# Fitting a minibinder to an NAD(P)H-dependent oxidoreductase

The target, an NAD(P)H-dependent oxidoreductase from Burkholderiales: MKKILFFPASLRRGSHQRRLVGHLCGLLGAGFEYDIVEAGEIDLPIYNQDLEGNASIVDALVPLGARFAAADGLVVCSPEYKAHVSPYLKNTVDWLSRIPRLAPSEPYPFSMKPLLLASASTGWTGGVLGLQDARKIFSYLGCLVHPGQICVSSADHWAQGDSYRFSEEFAAHVRNMMESFLSLVGVSHD

The starting design, a 66-residue minibinder: MDEQIDLLVEAQQRSPKLGGVAPADARRIIRAKFDQFIERDGPDPDLDRVLDAAEDALLEFRRRNQ

Predicted starting complex, target first:
């Protein structure tokens, strides 16, 4: 059984990133289980090297890092803030990248980790520009970043409940992208 | 700039509001808006304004060719 961790990298409740996670989770087939890092689960201050000595912060960081490390693949739904990544995404990965120094007995979460980037936006760009910066970040951290991405433009147009109802053509594109990513993760029950 | 415009054309092609414009026409229109704002405002124009202007121009082009 392979596990996919979904990270809706927005703190806003009811965000389109979370809706996109809901949609993509629904595309997982047999042989996959999932984990979702919900917005309220991360309680990390803005990264500051002076805070690395704080045991309560390290105690919060370790279980978060273990969840990322335990996943066989990551799906990051990253909102576009002024053509870049959100502060929440950046802060989370800044802390996670310190695990080798702060908790060296813990696994590093990103080395050769398959990762798919996605974004949903109410605008026409679908978050496409910010995903290029997210791609740089996760490639630097050592992820095996899938060369494709899922960009949902005009997300309010497609929204239906806690998911989306896309056109048949775009729905097929999203399914094909997920299938390609899941192939990278190495789908096998055995 | 060319890589950025390529990404924007990709996004435009998948937009339900802006789809139906051939990629070559979309590229020309988006580039023209970047060039116009750079000429007026210098090499680092306000991206939000460029993108809004590009959307308006793409909608106008689509309307005239439908």
């Amino acid at each position: 059984m392979k596990k996919i961790l979904f990270f809706p990298a927005s703190l806003r409740r009811g965000s389109h990133q979370r809706r996109l996670v809901g949609h993509l989770c629904g595309l997982l087939g047999a042989g996959f289980e999932y984990d979702i890092v919900e917005a309220g689960e991360i309680d990390l201050p803005i990264y500051n090297q002076d805070l690395e000595g704080n045991a309560s912060i390290v105690d919060a960081l370790v279980p978060l890092g273990a969840r990322f490390a335990a996943a066989d693949g990551l799906v990051v739904c990253s909102p576009e803030y002024k053509a870049h990544v959100s502060p929440y995404l950046k802060n989370t990965v800044d802390w996670l990248s310190r695990i080798p120094r702060l908790a060296p007995s813990e696994p590093y979460p990103f080395s050769m980790k398959p990762l798919l980037l996605a974004s949903a936006s109410t605008g026409w760009t679908g978050g496409v520009l910010g995903l290029q910066d997210a791609r740089k970040i996760f490639s630097y951290l050592g992820c095996l970043v899938h060369p494709g991405q899922i960009c949902v433009s005009s997300a309010d147009h497609w929204a239906q409940g806690d998911s989306y109802r896309f056109s048949e053509e775009f729905a097929a594109h999203v399914r094909n992208m997920m299938e390609s990513f899941l192939s990278l993760v190495g789908v096998s029950h055995d | 700039m060319d890589e950025q415009i390529d990404l924007l054309v990709e996004a435009q092609q998948r937009s339900p509001k802006l789809g139906g414009v051939a990629p070559a026409d979309a590229r020309r229109i988006i580039r023209a808006k970047f060039d116009q704002f750079i000429e007026r405002d210098g090499p680092d124009p306000d991206l939000d304004r460029v993108l809004d202007a590009a959307e308006d121009a793409l909608l106008e082009f689509r309307r005239r060719n439908q």

The site is built from target loops and helices. A loop carrying Trp124 and Thr125 leads into a helix bearing Val128 and Leu129, while other aromatic surfaces form around His157 and Trp158, and around Phe170 and His173. The binder meets this site with helix 1, the loop after it, and helix 3, where its Asp48 forms a salt bridge with the target's Lys82.

Every structure here is computed, and each mutation's effect is inferred from how a prediction rates the interface, with nothing measured. Each candidate is compared with the working design, the best one so far.

## Helix 1 and the loop that follows

Q: What happens when arginine 14, in the binder's helix 1, is mutated to tryptophan?

A: The modelled interface improves, and this becomes the working design. Arg14 lies against the target's Phe170 and His173. Trp14 keeps those contacts and adds Glu169, probably because a broad, rigid ring covers an aromatic patch better than a flexible, charged chain. Elsewhere, the binder's Glu10 gains a hydrogen bond to the target's Gln149, while its Leu7 loses contact with the target's Leu129.

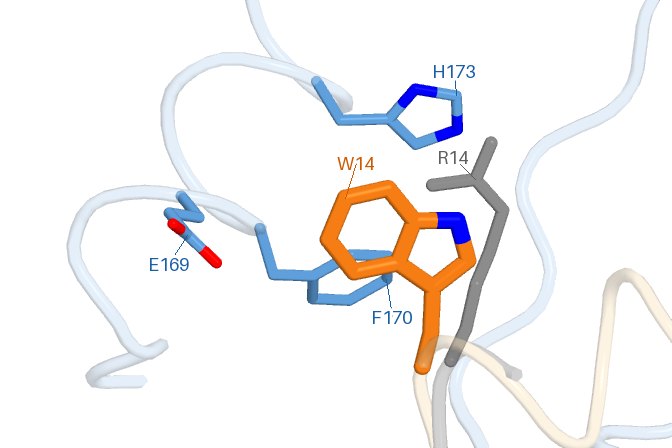
Arginine 14 to tryptophan, with the old side chain in gray, the new one in orange, and the target's Glu169, Phe170 and His173 in blue. The close-ups each come from a single predicted structure, whose polar contacts are dashed; the discussion ignores those that don't recur across predictions.

Q: In the binder's loop, how does leucine 18 to glutamate fare?

A: It underperforms in silico and is set aside. Both side chains rest against the target's Trp124, so the difference may be chemical: leucine offers the ring a nonpolar surface, whereas glutamate brings a charge that prefers water.

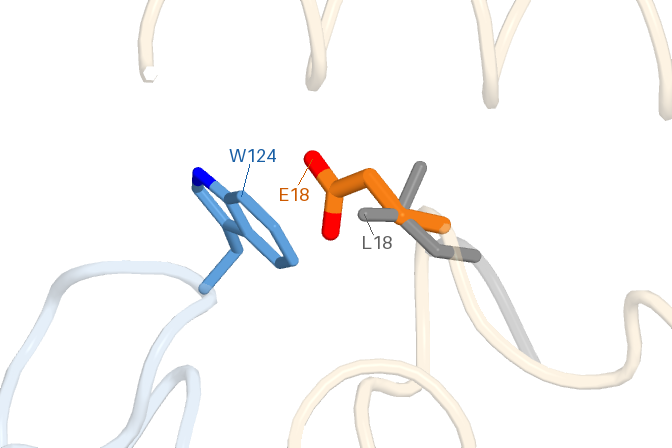
Leucine 18 to glutamate, beside the target's Trp124.

Q: What comes of mutating glutamate 10 to leucine in helix 1?

A: The modelled interface deteriorates sharply, and Glu10 stays. Leucine cannot make glutamate's hydrogen bond to the target's Gln149, which suggests that this polar link helps position the helix. The candidate has no reliably predicted placement, however, so its new contacts cannot be read.

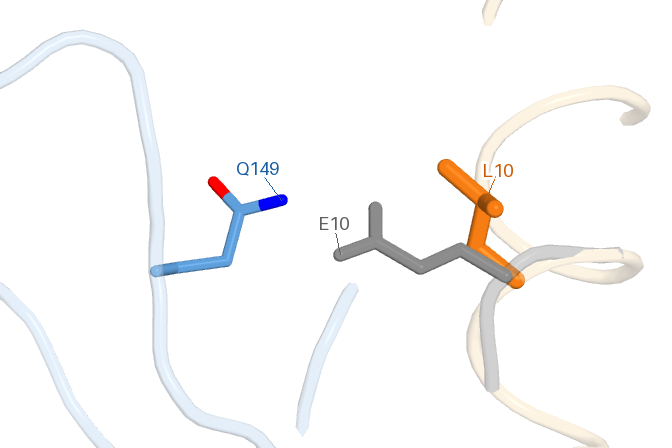
Glutamate 10 to leucine near the target's Gln149, with the candidate laid onto the earlier design's pose.

Q: What about leucine 18 to serine?

A: This candidate underperforms the working design and is dropped. The short serine only grazes the target's Trp124, and Ile30, in the binder's helix 2, loses its contact with that ring too. The likely cost is reduced nonpolar cover for the tryptophan.

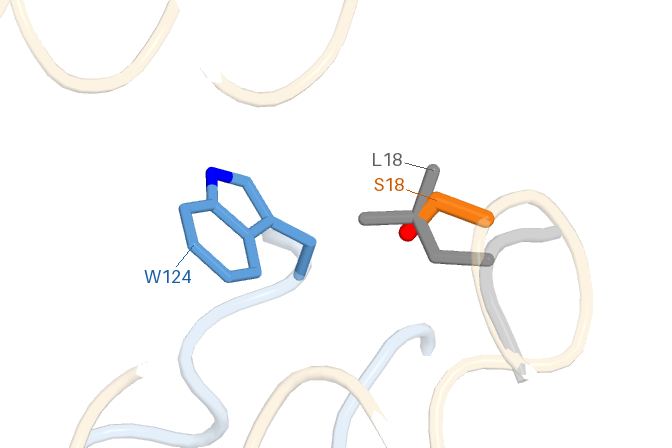
Leucine 18 to serine, shown with the target's Trp124.

Q: How does helix 1 respond to glutamine 12 to phenylalanine?

A: The modelled interface deteriorates, so Gln12 remains. Old and new residues both lie against the target's Trp124, and the contacts do not explain the decline. An aromatic neighbour for an aromatic residue is no guarantee of a better fit.

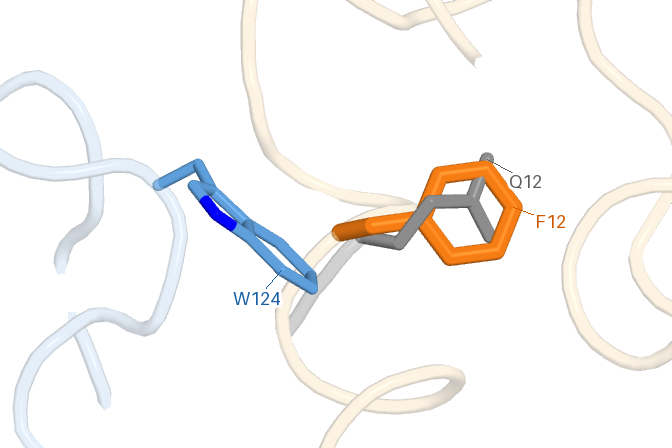
Glutamine 12 to phenylalanine, next to the target's Trp124.

## Where helix 1 meets the loop

Q: What does alanine 11 to valine do?

A: It outperforms the working design in silico and takes its place. In that earlier design, Ala11 touches the target's Thr125 and Val128. Valine holds both and also reaches Cys151 on a target strand. Its extra methyl groups seem to fill a small hollow without bringing in a polar group that would need a partner.

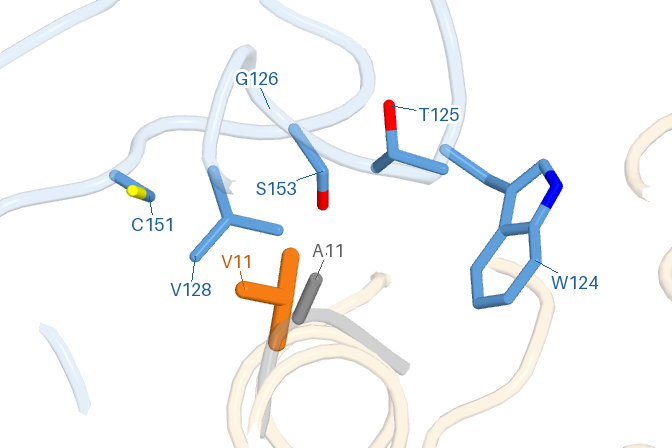
Alanine 11 to valine, among the target's Trp124, Thr125, Gly126, Val128, Cys151 and Ser153.

Q: And serine 15 to asparagine, in the binder's loop?

A: The modelled interface improves, and Asn15 is carried forward with Trp14 and Val11. Ser15 only brushes the target's Ser153 and Ser154, whereas Asn15 hydrogen-bonds to both. Asparagine is longer, and its amide can both donate and accept hydrogen bonds, which plausibly suits this polar stretch of target loop.

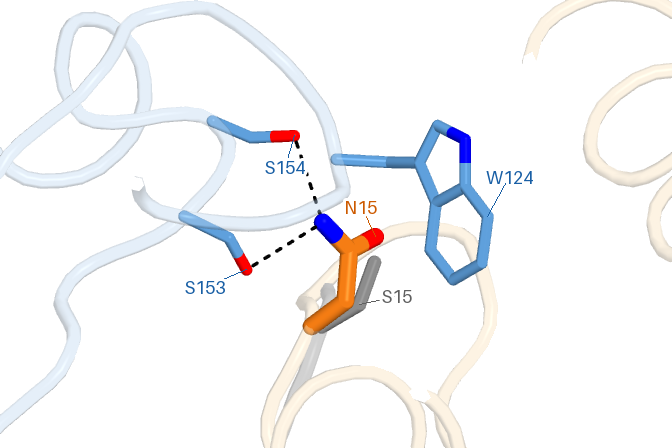
Serine 15 to asparagine, with the target's Trp124, Ser153 and Ser154.

## Helix 3 and the rim of the site

Q: In helix 3, what follows from leucine 58 to lysine?

A: The candidate underperforms by a wide margin and is discarded. Leu58 sits against the target's Trp124, but Lys58 finds no stable partner, and the interface rearranges. The binder's Glu10 and Asn15 lose their hydrogen bonds to the target's Gln149 and Ser153 respectively, and its Val11 leaves Thr125.

New contacts appear: the binder's Gln12 hydrogen-bonds to the backbone of Trp124, its Leu47 touches the same residue, and its Pro23 meets the target's Glu169. These do not make up the loss. Leu58 may help seat the whole binder in a way that charged lysine cannot.

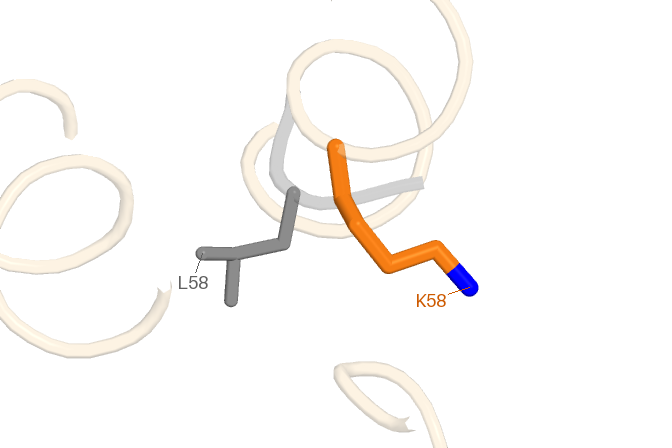
Leucine 58 to lysine, with the old binder laid onto the new pose and no target residue close enough to be drawn.

Q: Near the start of helix 1, how does glutamine 4 to asparagine compare?

A: The modelled interface is about level, and the working design keeps Gln4. Either amide side chain touches the target's Leu129, so a little less length appears to be tolerated here.

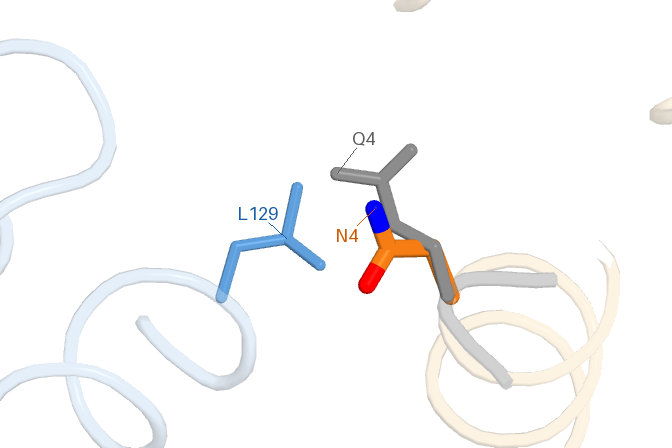
Glutamine 4 to asparagine, beside the target's Leu129.

Q: What is the effect of lysine 17 to arginine in the loop?

A: Performance in silico is essentially unchanged, and Lys17 stays. Both residues are long and positively charged, and both merely skim the target's Ser154, which probably leaves the swap little to act on.

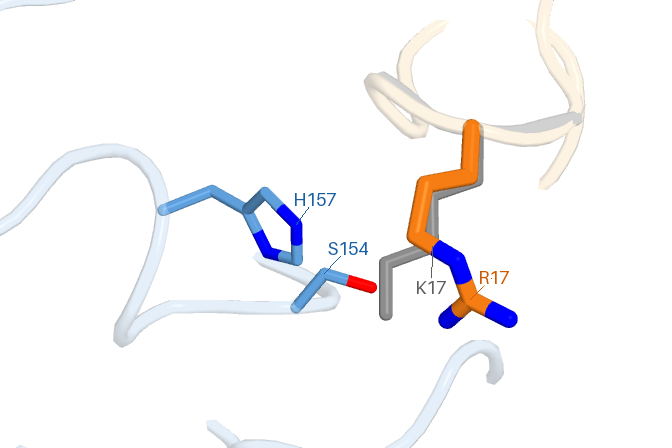
Lysine 17 to arginine, near the target's Ser154 and His157.

## The loop and the aromatic patches

Q: How does leucine 18 to glutamine turn out?

A: It falls far short in silico and is not kept. Gln18 still touches the target's Trp124, and the binder's Asn15 and Leu51 gain contacts with that residue. But the hydrogen bonds from the binder's Glu10 to Gln149 and from its Asn15 to Ser153 disappear. Glutamine is neutral, so charge alone cannot account for the results at position 18. Leucine's nonpolar shape may help keep the neighbouring contacts aligned.

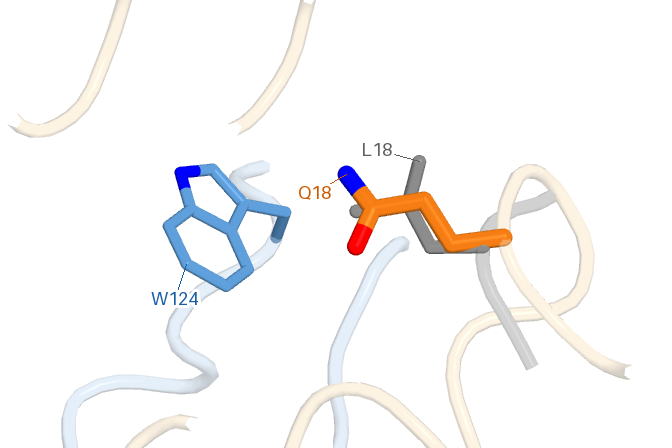
Leucine 18 to glutamine, against the target's Trp124.

Q: What happens with proline 16 to asparagine in the same loop?

A: The modelled interface deteriorates severely, so Pro16 is retained. Proline nestles against the target's Ser154, His157 and Trp158, while the asparagine candidate cannot be placed with confidence. Proline both restricts the backbone and offers a compact nonpolar ring, and losing either property could matter.

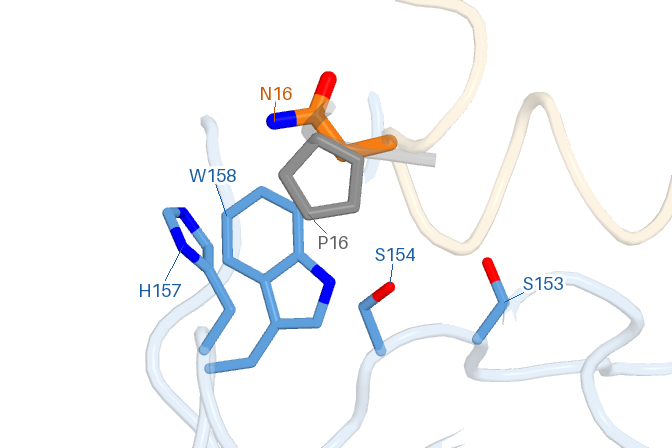
Proline 16 to asparagine, laid onto the earlier design's pose, with the target's Ser153, Ser154, His157 and Trp158.

Q: Back in helix 1, what does tryptophan 14 to asparagine do?

A: The candidate underperforms, leaving Trp14 in place. Asn14 retains the target's Phe170 but loses Glu169 and His173. Together with the arginine result, this suggests that the position rewards broad coverage of the patch.

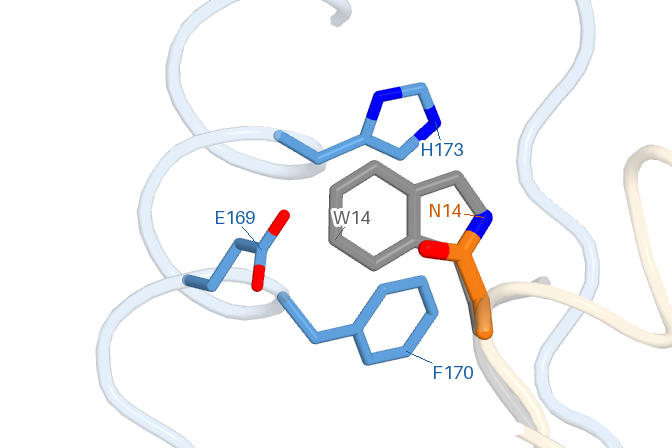
Tryptophan 14 to asparagine, facing the target's Glu169, Phe170 and His173.

Q: How does proline 16 to isoleucine fare?

A: A large deterioration in the modelled interface rules it out. Ile16 touches the target's Ser154, His157 and Trp158 just as proline does, yet the binder's Glu10 loses its hydrogen bond to Gln149. Since both a polar and a nonpolar replacement do poorly, proline's particular shape and its hold on the backbone are the likelier explanation.

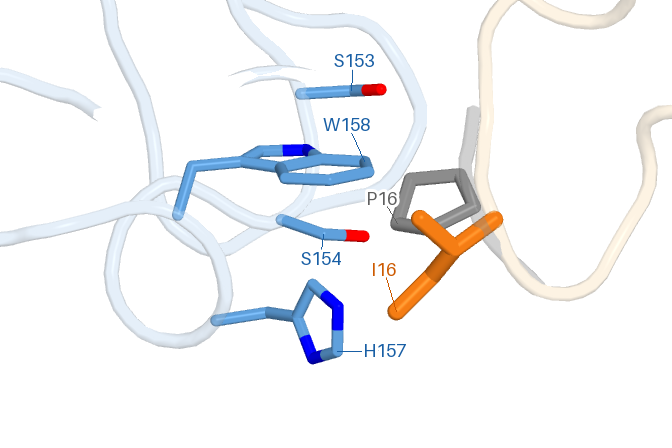
Proline 16 to isoleucine, with the target's Ser153, Ser154, His157 and Trp158.

Q: What results from leucine 18 to tyrosine?

A: It underperforms heavily in silico, and Leu18 remains. Tyr18 lies against the target's Trp124, which also gains contacts from the binder's Leu51 and Ala54, but the hydrogen bond between the binder's Glu10 and the target's Gln149 is lost. The bulkier ring may nudge the binder out of register. With charged, small, amide and aromatic replacements all trailing, the position seems to need both leucine's size and its nonpolar character.

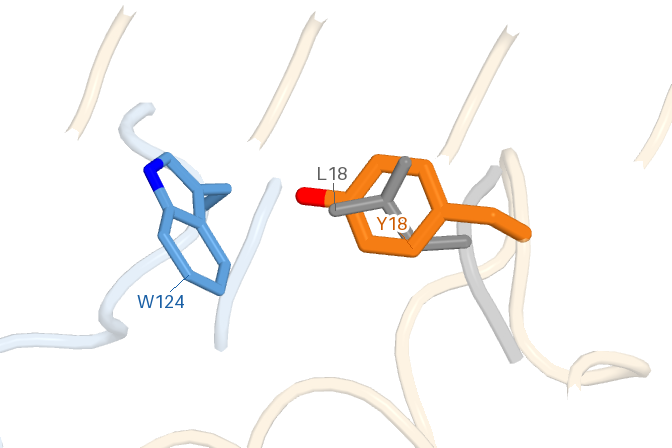
Leucine 18 to tyrosine, alongside the target's Trp124.

## What this target wants

The best design overall carries arginine 14 to tryptophan, alanine 11 to valine and serine 15 to asparagine. It far outperforms the start in silico, and its interface is predicted with confidence.

Its sequence: MDEQIDLLVEVQQWNPKLGGVAPADARRIIRAKFDQFIERDGPDPDLDRVLDAAEDALLEFRRRNQ

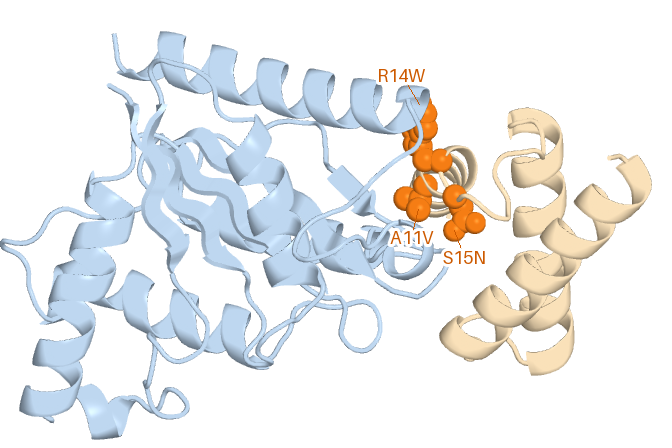
The final complex, with the target in pale blue, the binder in pale orange and the side chains that differ from the start as orange spheres.

The predictions favor a binder that matches each patch in size and chemistry. That means a broad aromatic at position 14 over the target's Phe170 and His173, a small branched nonpolar residue at 11 reaching Cys151, and proline at 16 against His157 and Trp158. They also favor polar partners: Glu10 for the target's Gln149, and Asn15 for its Ser153 and Ser154.

The target's Trp124 is a hub, best served among the residues tried by leucines at binder positions 18 and 58 and glutamine at 12. The binder's Leu8, Ile30, Leu51 and Glu55 also contact it, though these are untested, as is the Asp48 salt bridge. Positions 4 and 17 tolerate conservative swaps.

The predictions argue against polar or charged replacements for those leucines, aromatic rings at 12 or 18, a small residue at 14, and giving up Pro16 or Glu10. Extra contacts with Trp124 are a poor trade when they come with the loss of the hydrogen bond to Gln149.